Mutating a nanobody against the penicillinase repressor

Target, the penicillinase repressor from Eubacteriales: MEAKYNLSSQEYEIMSILWKENREMTLAEIADLLWDAGFEISIGTVKTYLQRIVKKGALIAPKHGHKLMYMPSSSEEAFAQKWTQDFLNKSFRGSLKAFICTLTGNHDLSEEEKKMLRNLYDDK

Starting nanobody, numbered sequentially along the chain: QVQLVESGGGLVRPGGSLRLSCAASGSISSFNLVGWYRQAPGKQRELVARIYKRGSTDYADSVKGRFTISRDNAKNAVYLQMNSLKPEDTAVYYCNAYLFGFGLGEYWGQGTQVTVSS

A model of the two together, with the target as the first chain:
Amino acid sequence: MEAKYNLSSQEYEIMSILWKENREMTLAEIADLLWDAGFEISIGTVKTYLQRIVKKGALIAPKHGHKLMYMPSSSEEAFAQKWTQDFLNKSFRGSLKAFICTLTGNHDLSEEEKKMLRNLYDDK
Amino acid sequence: QVQLVESGGGLVRPGGSLRLSCAASGSISSFNLVGWYRQAPGKQRELVARIYKRGSTDYADSVKGRFTISRDNAKNAVYLQMNSLKPEDTAVYYCNAYLFGFGLGEYWGQGTQVTVSS
Repeated sequence: MEAKYNLSSQEYEIMSILWKENREMTLAEIADLLWDAGFEISIGTVKTYLQRIVKKGALIAPKHGHKLMYMPSSSEEAFAQKWTQDFLNKSFRGSLKAFICTLTGNHDLSEEEKKMLRNLYDDK
Repeated sequence: QVQLVESGGGLVRPGGSLRLSCAASGSISSFNLVGWYRQAPGKQRELVARIYKRGSTDYADSVKGRFTISRDNAKNAVYLQMNSLKPEDTAVYYCNAYLFGFGLGEYWGQGTQVTVSS
């Protein structure tokens, strides 16, 4: 997968380890874990990716004195929800109908898909 | 679909040893991280030991020096050698494997019971 949740494949790989650890980590700790996990990424390149991920909102970088720490801003699920909503707003003017029509090639939903959506709506 | 199957659990006296095995249906060497977690009754699941793709290991403080994780890529298996077992080691032990960068890349076995009792 080349990209997911507006993250590049490399950025997503880094975030997947951070979501699993779910704690504050230094640049050095992150670089060591990536190396141990089988990724050949220099610490300078890791720093560049972490800065990009912070700008994209998936990561925060609180400081503890002079030490920069990194942690996920939210769970992977919460990040995916926010990304999906932003995508809908930018590409489909927030229209769920327009998004579904594009996914289905402007064909009507199947009867099974319609029943699934009705069940979700009726439960709320 | 990757399946993980644990074996080697059982009843053992304090001070005894057991060796847990985790066999995978897919290639175990492809995972970035493989390890063992345990859950005792009424407690949260906790990490016991893990081995990274490049071979480094992490251990919970409570098992350091007593437990050893290893991987045999030829047999497509991960092992947990448990020595000097204590009643506090009683739990269900779960094999866990993880692929980073893949959205549904965490896999769990069904668990194997380890009981340390007189």

All structures and binding effects described here came from calculation, and none from experiment.

1. The first variant carried Ser56→Arg in the binder's CDR2, where serine had hydrogen-bonded to the target's Asp36. It outperformed the starting design in silico and became the incumbent, the design on which further mutations were made. Arg56 lay against Asp36 and formed a salt bridge with it. A long, positive side chain probably suited this exposed carboxylate better than a short, neutral hydroxyl.

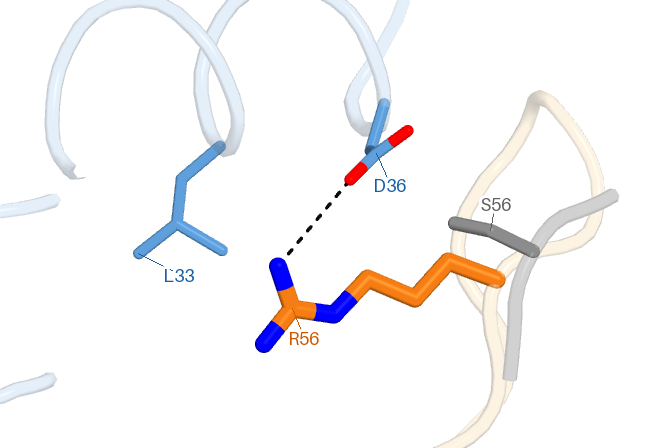
Ser56→Arg beside the target's Leu33 and Asp36, with the old side chain in gray, the new one in orange and target residues in blue. Each close-up shows one of several predicted models, with close polar atoms joined by dashes; a bond that most other predictions lack is treated as absent in the text.

2. Arg54→Ile altered a CDR2 residue that hydrogen-bonded to the backbone of the target's Trp35, rested on Trp35, Asp36 and Gly38, and shared a backbone-to-backbone hydrogen bond with Asp36. The calculation strongly disfavored the variant, and the incumbent stood. Ile54 kept only the contacts with Asp36. Shorter and lacking a side-chain donor, isoleucine apparently could not replace arginine where the target's helix ended.

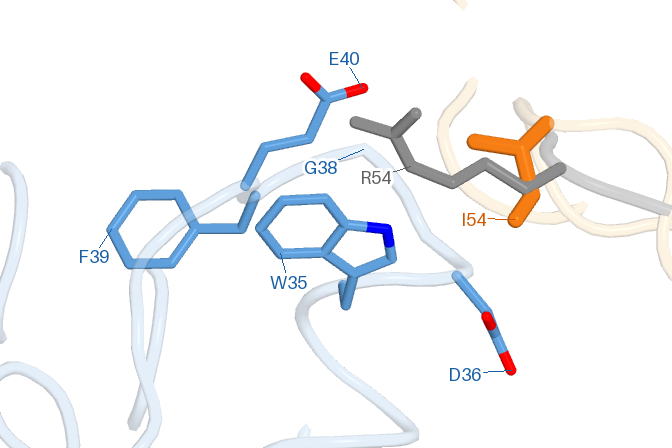
Arg54→Ile with the target's Trp35, Asp36, Gly38, Phe39 and Glu40.

3. Tyr98→Arg and Gly101→Ala were combined in CDR3. The tyrosine had leaned on the target's Lys20, and the glycine backbone had hydrogen-bonded to its Ser16. This variant underperformed badly in silico and was discarded. No reliable binding geometry emerged. Arginine may have been repelled by Lys20, or alanine may have restricted the loop, but the two effects could not be separated.

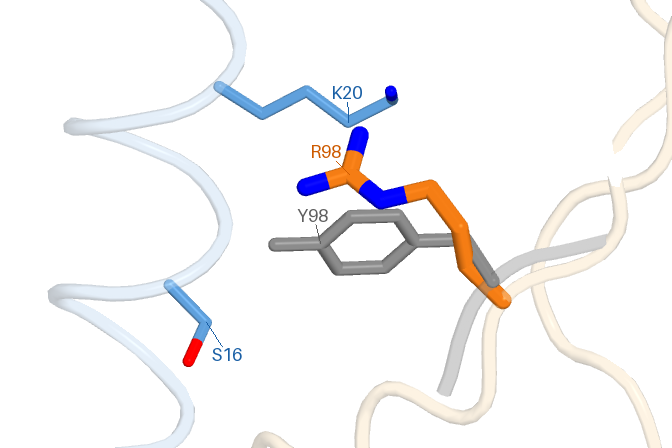
Tyr98→Arg near the target's Ser16 and Lys20, with the variant superimposed on the earlier design's pose.

4. Arg54→Glu reversed the charge of the binder residue that met the target's Trp35, Asp36 and Gly38. The mutation was computed to be highly unfavorable and was not kept. The complex could not be modelled with confidence. Glutamate cannot donate arginine's hydrogen bond, and it would plausibly have been repelled by the target's nearby Asp36 and Glu40.

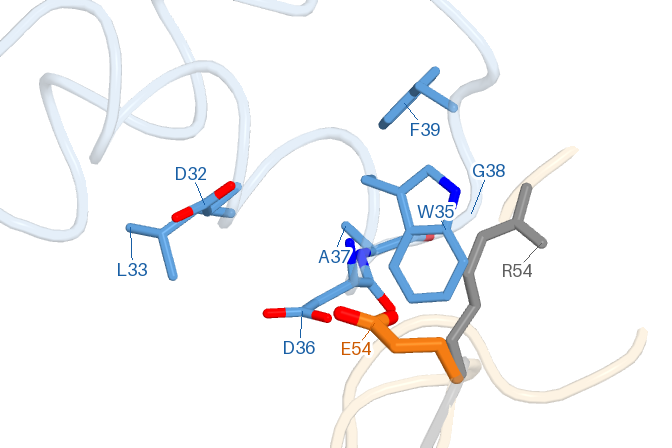
Arg54→Glu with target residues Asp32 through Phe39, the variant overlaid on the earlier design's pose.

5. Arg54→His and Arg56→Leu replaced the CDR2 arginines that engaged, respectively, the target's Trp35 backbone and Asp36 side chain. The pair was heavily disfavored by the calculation, leaving the incumbent in place. The variant's position on the target was uncertain. Loss of positive charge against an acidic patch was a likely cause, although neither mutation's share was known.

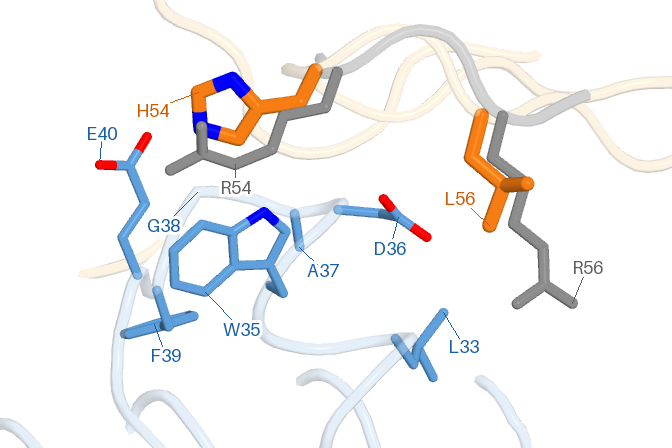
Arg54→His and Arg56→Leu with the target's Leu33 and Trp35 through Glu40.

6. Tyr52→His changed a CDR2 ring that lay across the target's Leu33, Asp36 and Ala37. In silico, the variant underperformed by a wide margin, so tyrosine stayed. His52 still touched the target's Leu33 and Asp36 but no longer reached Ala37. The smaller, more polar ring probably covered this partly nonpolar helix surface less well.

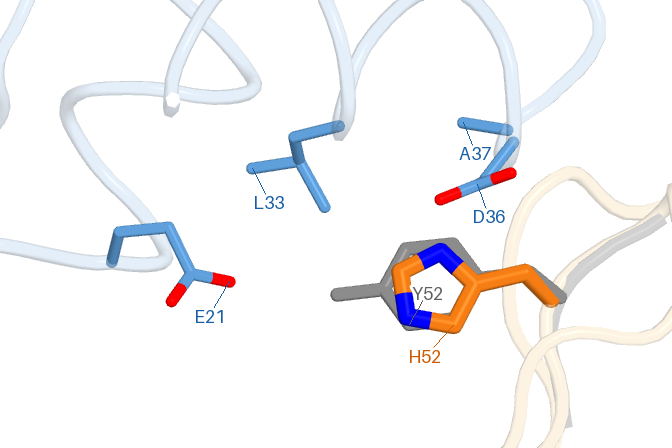
Tyr52→His among the target's Glu21, Leu33, Asp36 and Ala37.

7. Arg54→Gln put a neutral amide where the binder's arginine had contacted the target's Trp35, Asp36 and Gly38. It was computed to be very unfavorable and was dropped. Gln54 held on to Asp36 and Gly38 and hydrogen-bonded to the target's Glu40, but lost Trp35. Elsewhere, the binder's Asn32, Phe100 and Gly101 lost contact with the target's Phe39, Lys20 and Ser16, respectively. Polarity alone seemed insufficient without arginine's reach and charge.

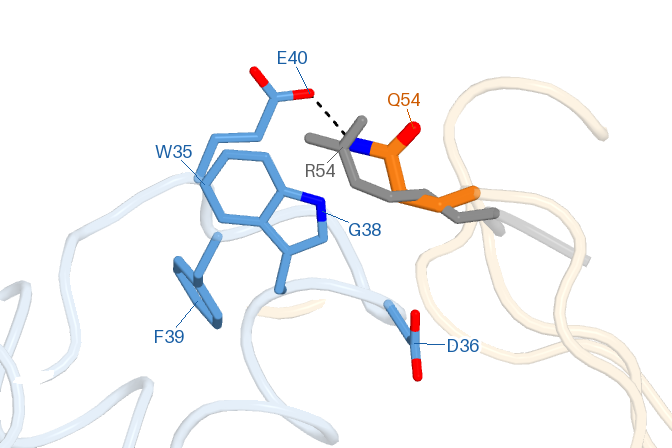
Arg54→Gln alongside the target's Trp35, Asp36, Gly38, Phe39 and Glu40.

8. Leu33→Phe enlarged a residue in the binder's CDR1 that rested against the target's Lys20. The calculation disfavored it, and leucine was retained. Phe33 met the target's Ile17 instead. The binder's Phe100 traded Ser16 and Lys20 for Glu13, its Asn32 left Phe39, and its Arg50 came close to the like-charged Lys20. The bulkier ring may have unsettled the packing of the surrounding loops.

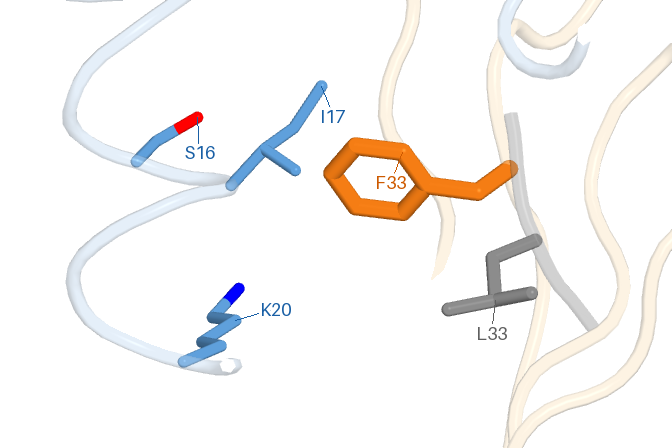
The binder's Leu33→Phe facing the target's Ser16, Ile17 and Lys20.

9. Leu33→Val and Tyr98→Phe trimmed two binder side chains that both touched the target's Lys20. The variant underperformed the incumbent in silico and was set aside. Phe98 contacted the target's Ser16 and Lys20, whereas Val33 only grazed Ala37. The binder's Tyr52 gained a hydrogen bond to Glu21, but its Phe100 lost Lys20 and Ala37, and its Arg56 and Asp58 approached like charges on the target, Arg23 and Glu21. Valine may have been too short, though neither mutation was tested alone.

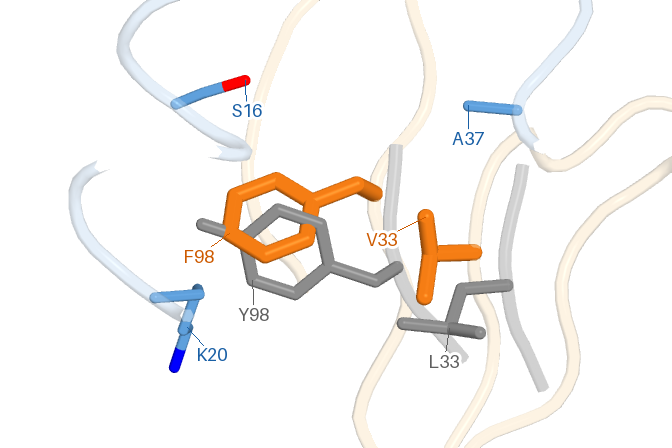
The binder's Tyr98→Phe and Leu33→Val with the target's Ser16, Lys20 and Ala37.

10. Gly101→Arg added a long side chain at the CDR3 position whose backbone hydrogen-bonded to the target's Ser16. The change was computed to be unfavorable, and the incumbent remained. That bond disappeared, and Arg101 merely brushed the target's Met1. Next door, the binder's Phe100 exchanged Lys20 for Glu13, and its Phe102 lost Tyr12. The loop may have needed glycine's flexibility to settle against the helix.

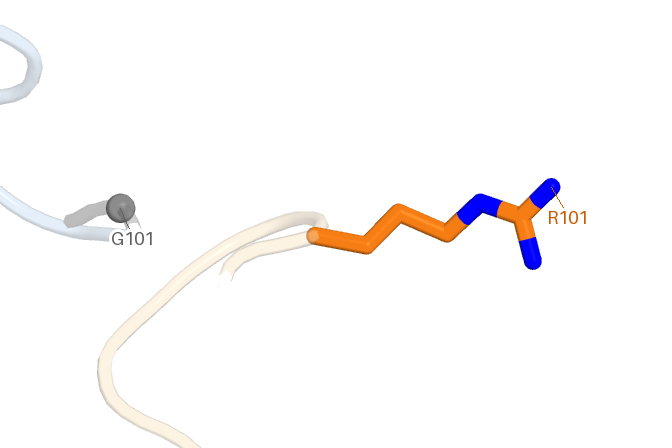
Gly101→Arg with the old binder overlaid on the new pose and no target residue near enough to be drawn.

11. Tyr98→Leu exchanged the CDR3 ring that leaned on the target's Lys20 for an aliphatic side chain. The calculation favored this variant, which became the new incumbent. Leu98 packed against both Ser16 and Lys20. The binder's Leu33 and Tyr52 now reached the target's Ile17, and its Arg50 hydrogen-bonded to the Lys20 backbone, although Phe100 gave up Ser16 and Lys20 and Asn32 lost Phe39. The more compact leucine may have let neighboring residues sit closer to the helix.

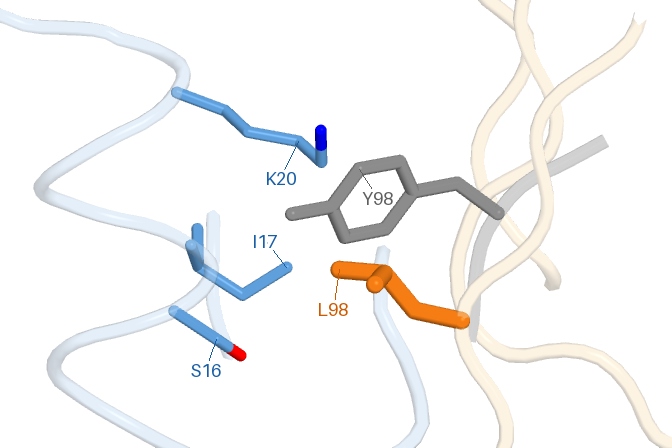
Tyr98→Leu next to the target's Ser16, Ile17 and Lys20.

12. Lys53→Asp in CDR2 was paired with Asn96→Gly in CDR3. The lysine had touched the target's Ala37 and shared a backbone hydrogen bond with Asp36, while the asparagine had hydrogen-bonded to the target's Lys20. The variant fell far short of the incumbent in silico and was abandoned. No dependable pose was found. Either a new negative charge near Asp36 or the loss of a partner for Lys20 could have been responsible.

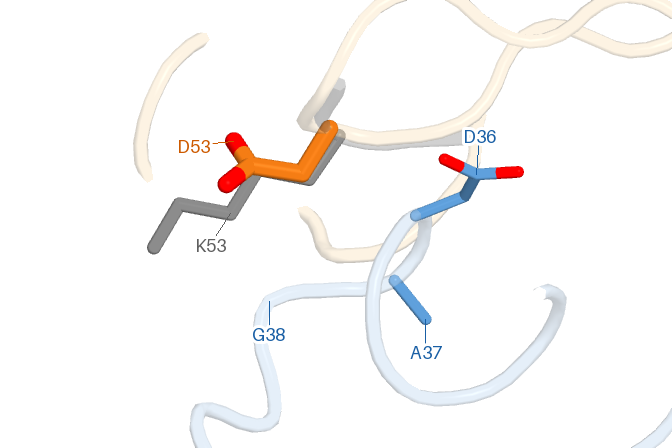
Lys53→Asp near the target's Asp36, Ala37 and Gly38.

13. Arg54→Gly was combined with Leu98→Gln. In the incumbent, Arg54 lay along the target's Trp35, Asp36 and Gly38, hydrogen-bonded to the Trp35 and Phe39 backbones and formed a salt bridge with Glu40; Leu98 covered the target's Ser16 and Lys20. The calculation sharply disfavored the combination, and neither mutation was kept. The binding mode was left unresolved. Removing arginine fitted the earlier losses at position 54, but a polar residue at 98 could also have contributed.

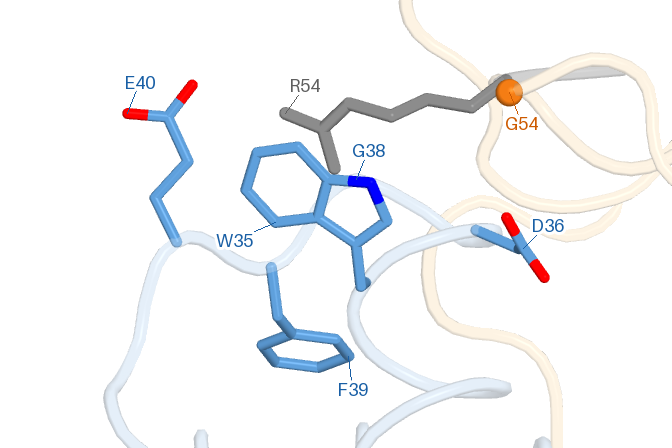
Arg54→Gly with the target's Trp35, Asp36, Gly38, Phe39 and Glu40, the variant placed on the earlier design's pose.

14. Phe31→Leu in CDR1 accompanied Asp58→Asn in CDR2. The phenylalanine had made no consistent contact with the target, and the aspartate had sat near the target's similarly charged Glu21. The variant outperformed the incumbent in silico and replaced it. Leu31 also lacked a steady contact, and Asn58 only skimmed Glu21. The binder's Arg54 lost its bond to the Phe39 backbone, and its Glu106 drew near the target's Glu76. Relief of repulsion at position 58 was a plausible explanation, but an indirect effect of Leu31 could not be excluded.

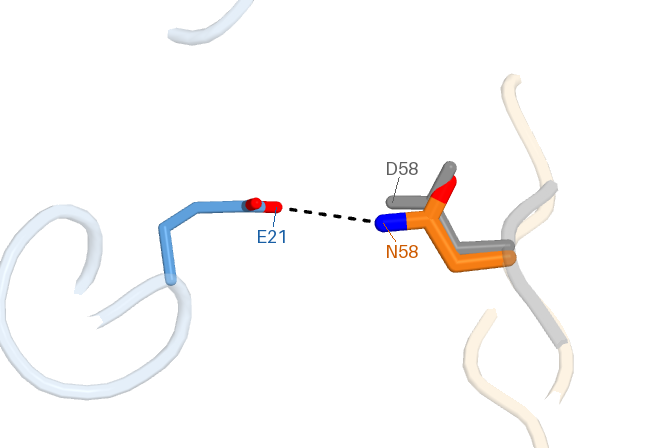
Asp58→Asn beside the target's Glu21.

15. Asn32→Lys lengthened a CDR1 residue that hydrogen-bonded to the backbone of the target's Ala37. The mutation was computed to be unfavorable, so asparagine was kept. Lys32 lay against the target's Ala37 and Phe39 without making that bond, and the binder's Glu106 moved away from Glu76. The added packing apparently did not compensate for losing a well-placed amide.

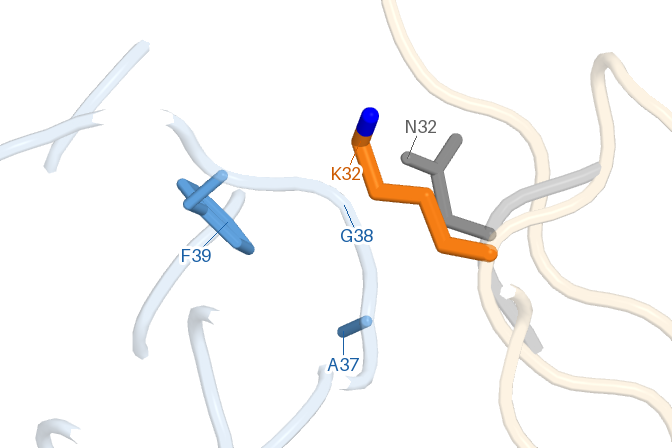
Asn32→Lys with the target's Ala37, Gly38 and Phe39.

16. Tyr52→His was tried on the current incumbent, whose tyrosine contacted the target's Ile17, Leu33, Asp36 and Ala37 and hydrogen-bonded to Glu21. As before, the calculation strongly disfavored it, and the incumbent stood. His52 retained only Asp36 and Ala37. The result in both backgrounds suggested that the site needed tyrosine's larger ring, with its hydroxyl here adding a link to Glu21.

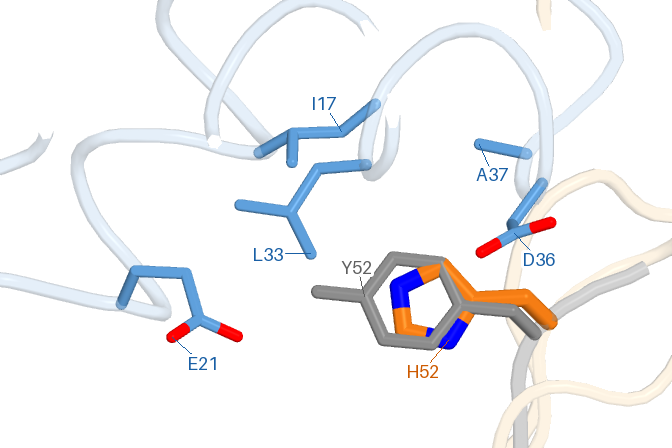
Tyr52→His surrounded by the target's Ile17, Glu21, Leu33, Asp36 and Ala37.

The best design overall was variant 14, which carried Phe31→Leu, Ser56→Arg, Asp58→Asn and Tyr98→Leu. It far outperformed the starting nanobody in silico, and its interface was predicted with confidence.

Final nanobody: QVQLVESGGGLVRPGGSLRLSCAASGSISSLNLVGWYRQAPGKQRELVARIYKRGRTNYADSVKGRFTISRDNAKNAVYLQMNSLKPEDTAVYYCNALLFGFGLGEYWGQGTQVTVSS

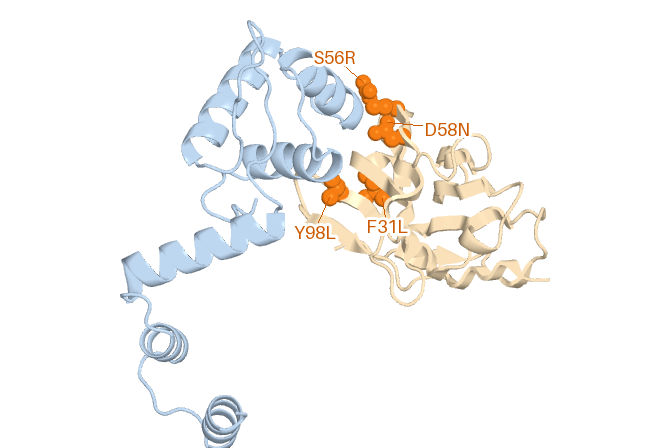
The final complex, with the target in pale blue, the binder in pale orange and side chains that differ from the start as orange spheres.

Against the target's acidic stretch from Asp36 to Glu40, the predictions favored a positively charged CDR2. Arginine at binder position 54 capped the end of the helix and paired with Glu40, while arginine at 56 paired with Asp36. Tyrosine at 52 spanned the surface from Ile17 to Ala37, and asparagine at 32 bonded to the Ala37 backbone. Near the target's Glu21, the best design had Arg50 in a salt bridge and a neutral residue at 58, although the latter was never tested alone.

Along the target helix bearing Ser16, Ile17 and Lys20, the predictions favored medium-sized aliphatic side chains, namely leucine at binder positions 33 and 98, together with glycine at 101. The modelled complex also had the binder's Tyr37, Asn96 and Glu106 as polar partners for Lys20, and its Phe100 and Leu104 as nonpolar packing, though none of these was varied on its own. The calculations argued for avoiding every tested replacement of Arg54, as well as histidine at 52, phenylalanine at 33, lysine at 32 and arginine at 101. More tentatively, they argued against placing like charges beside the target's Lys20, Glu21 or Asp36.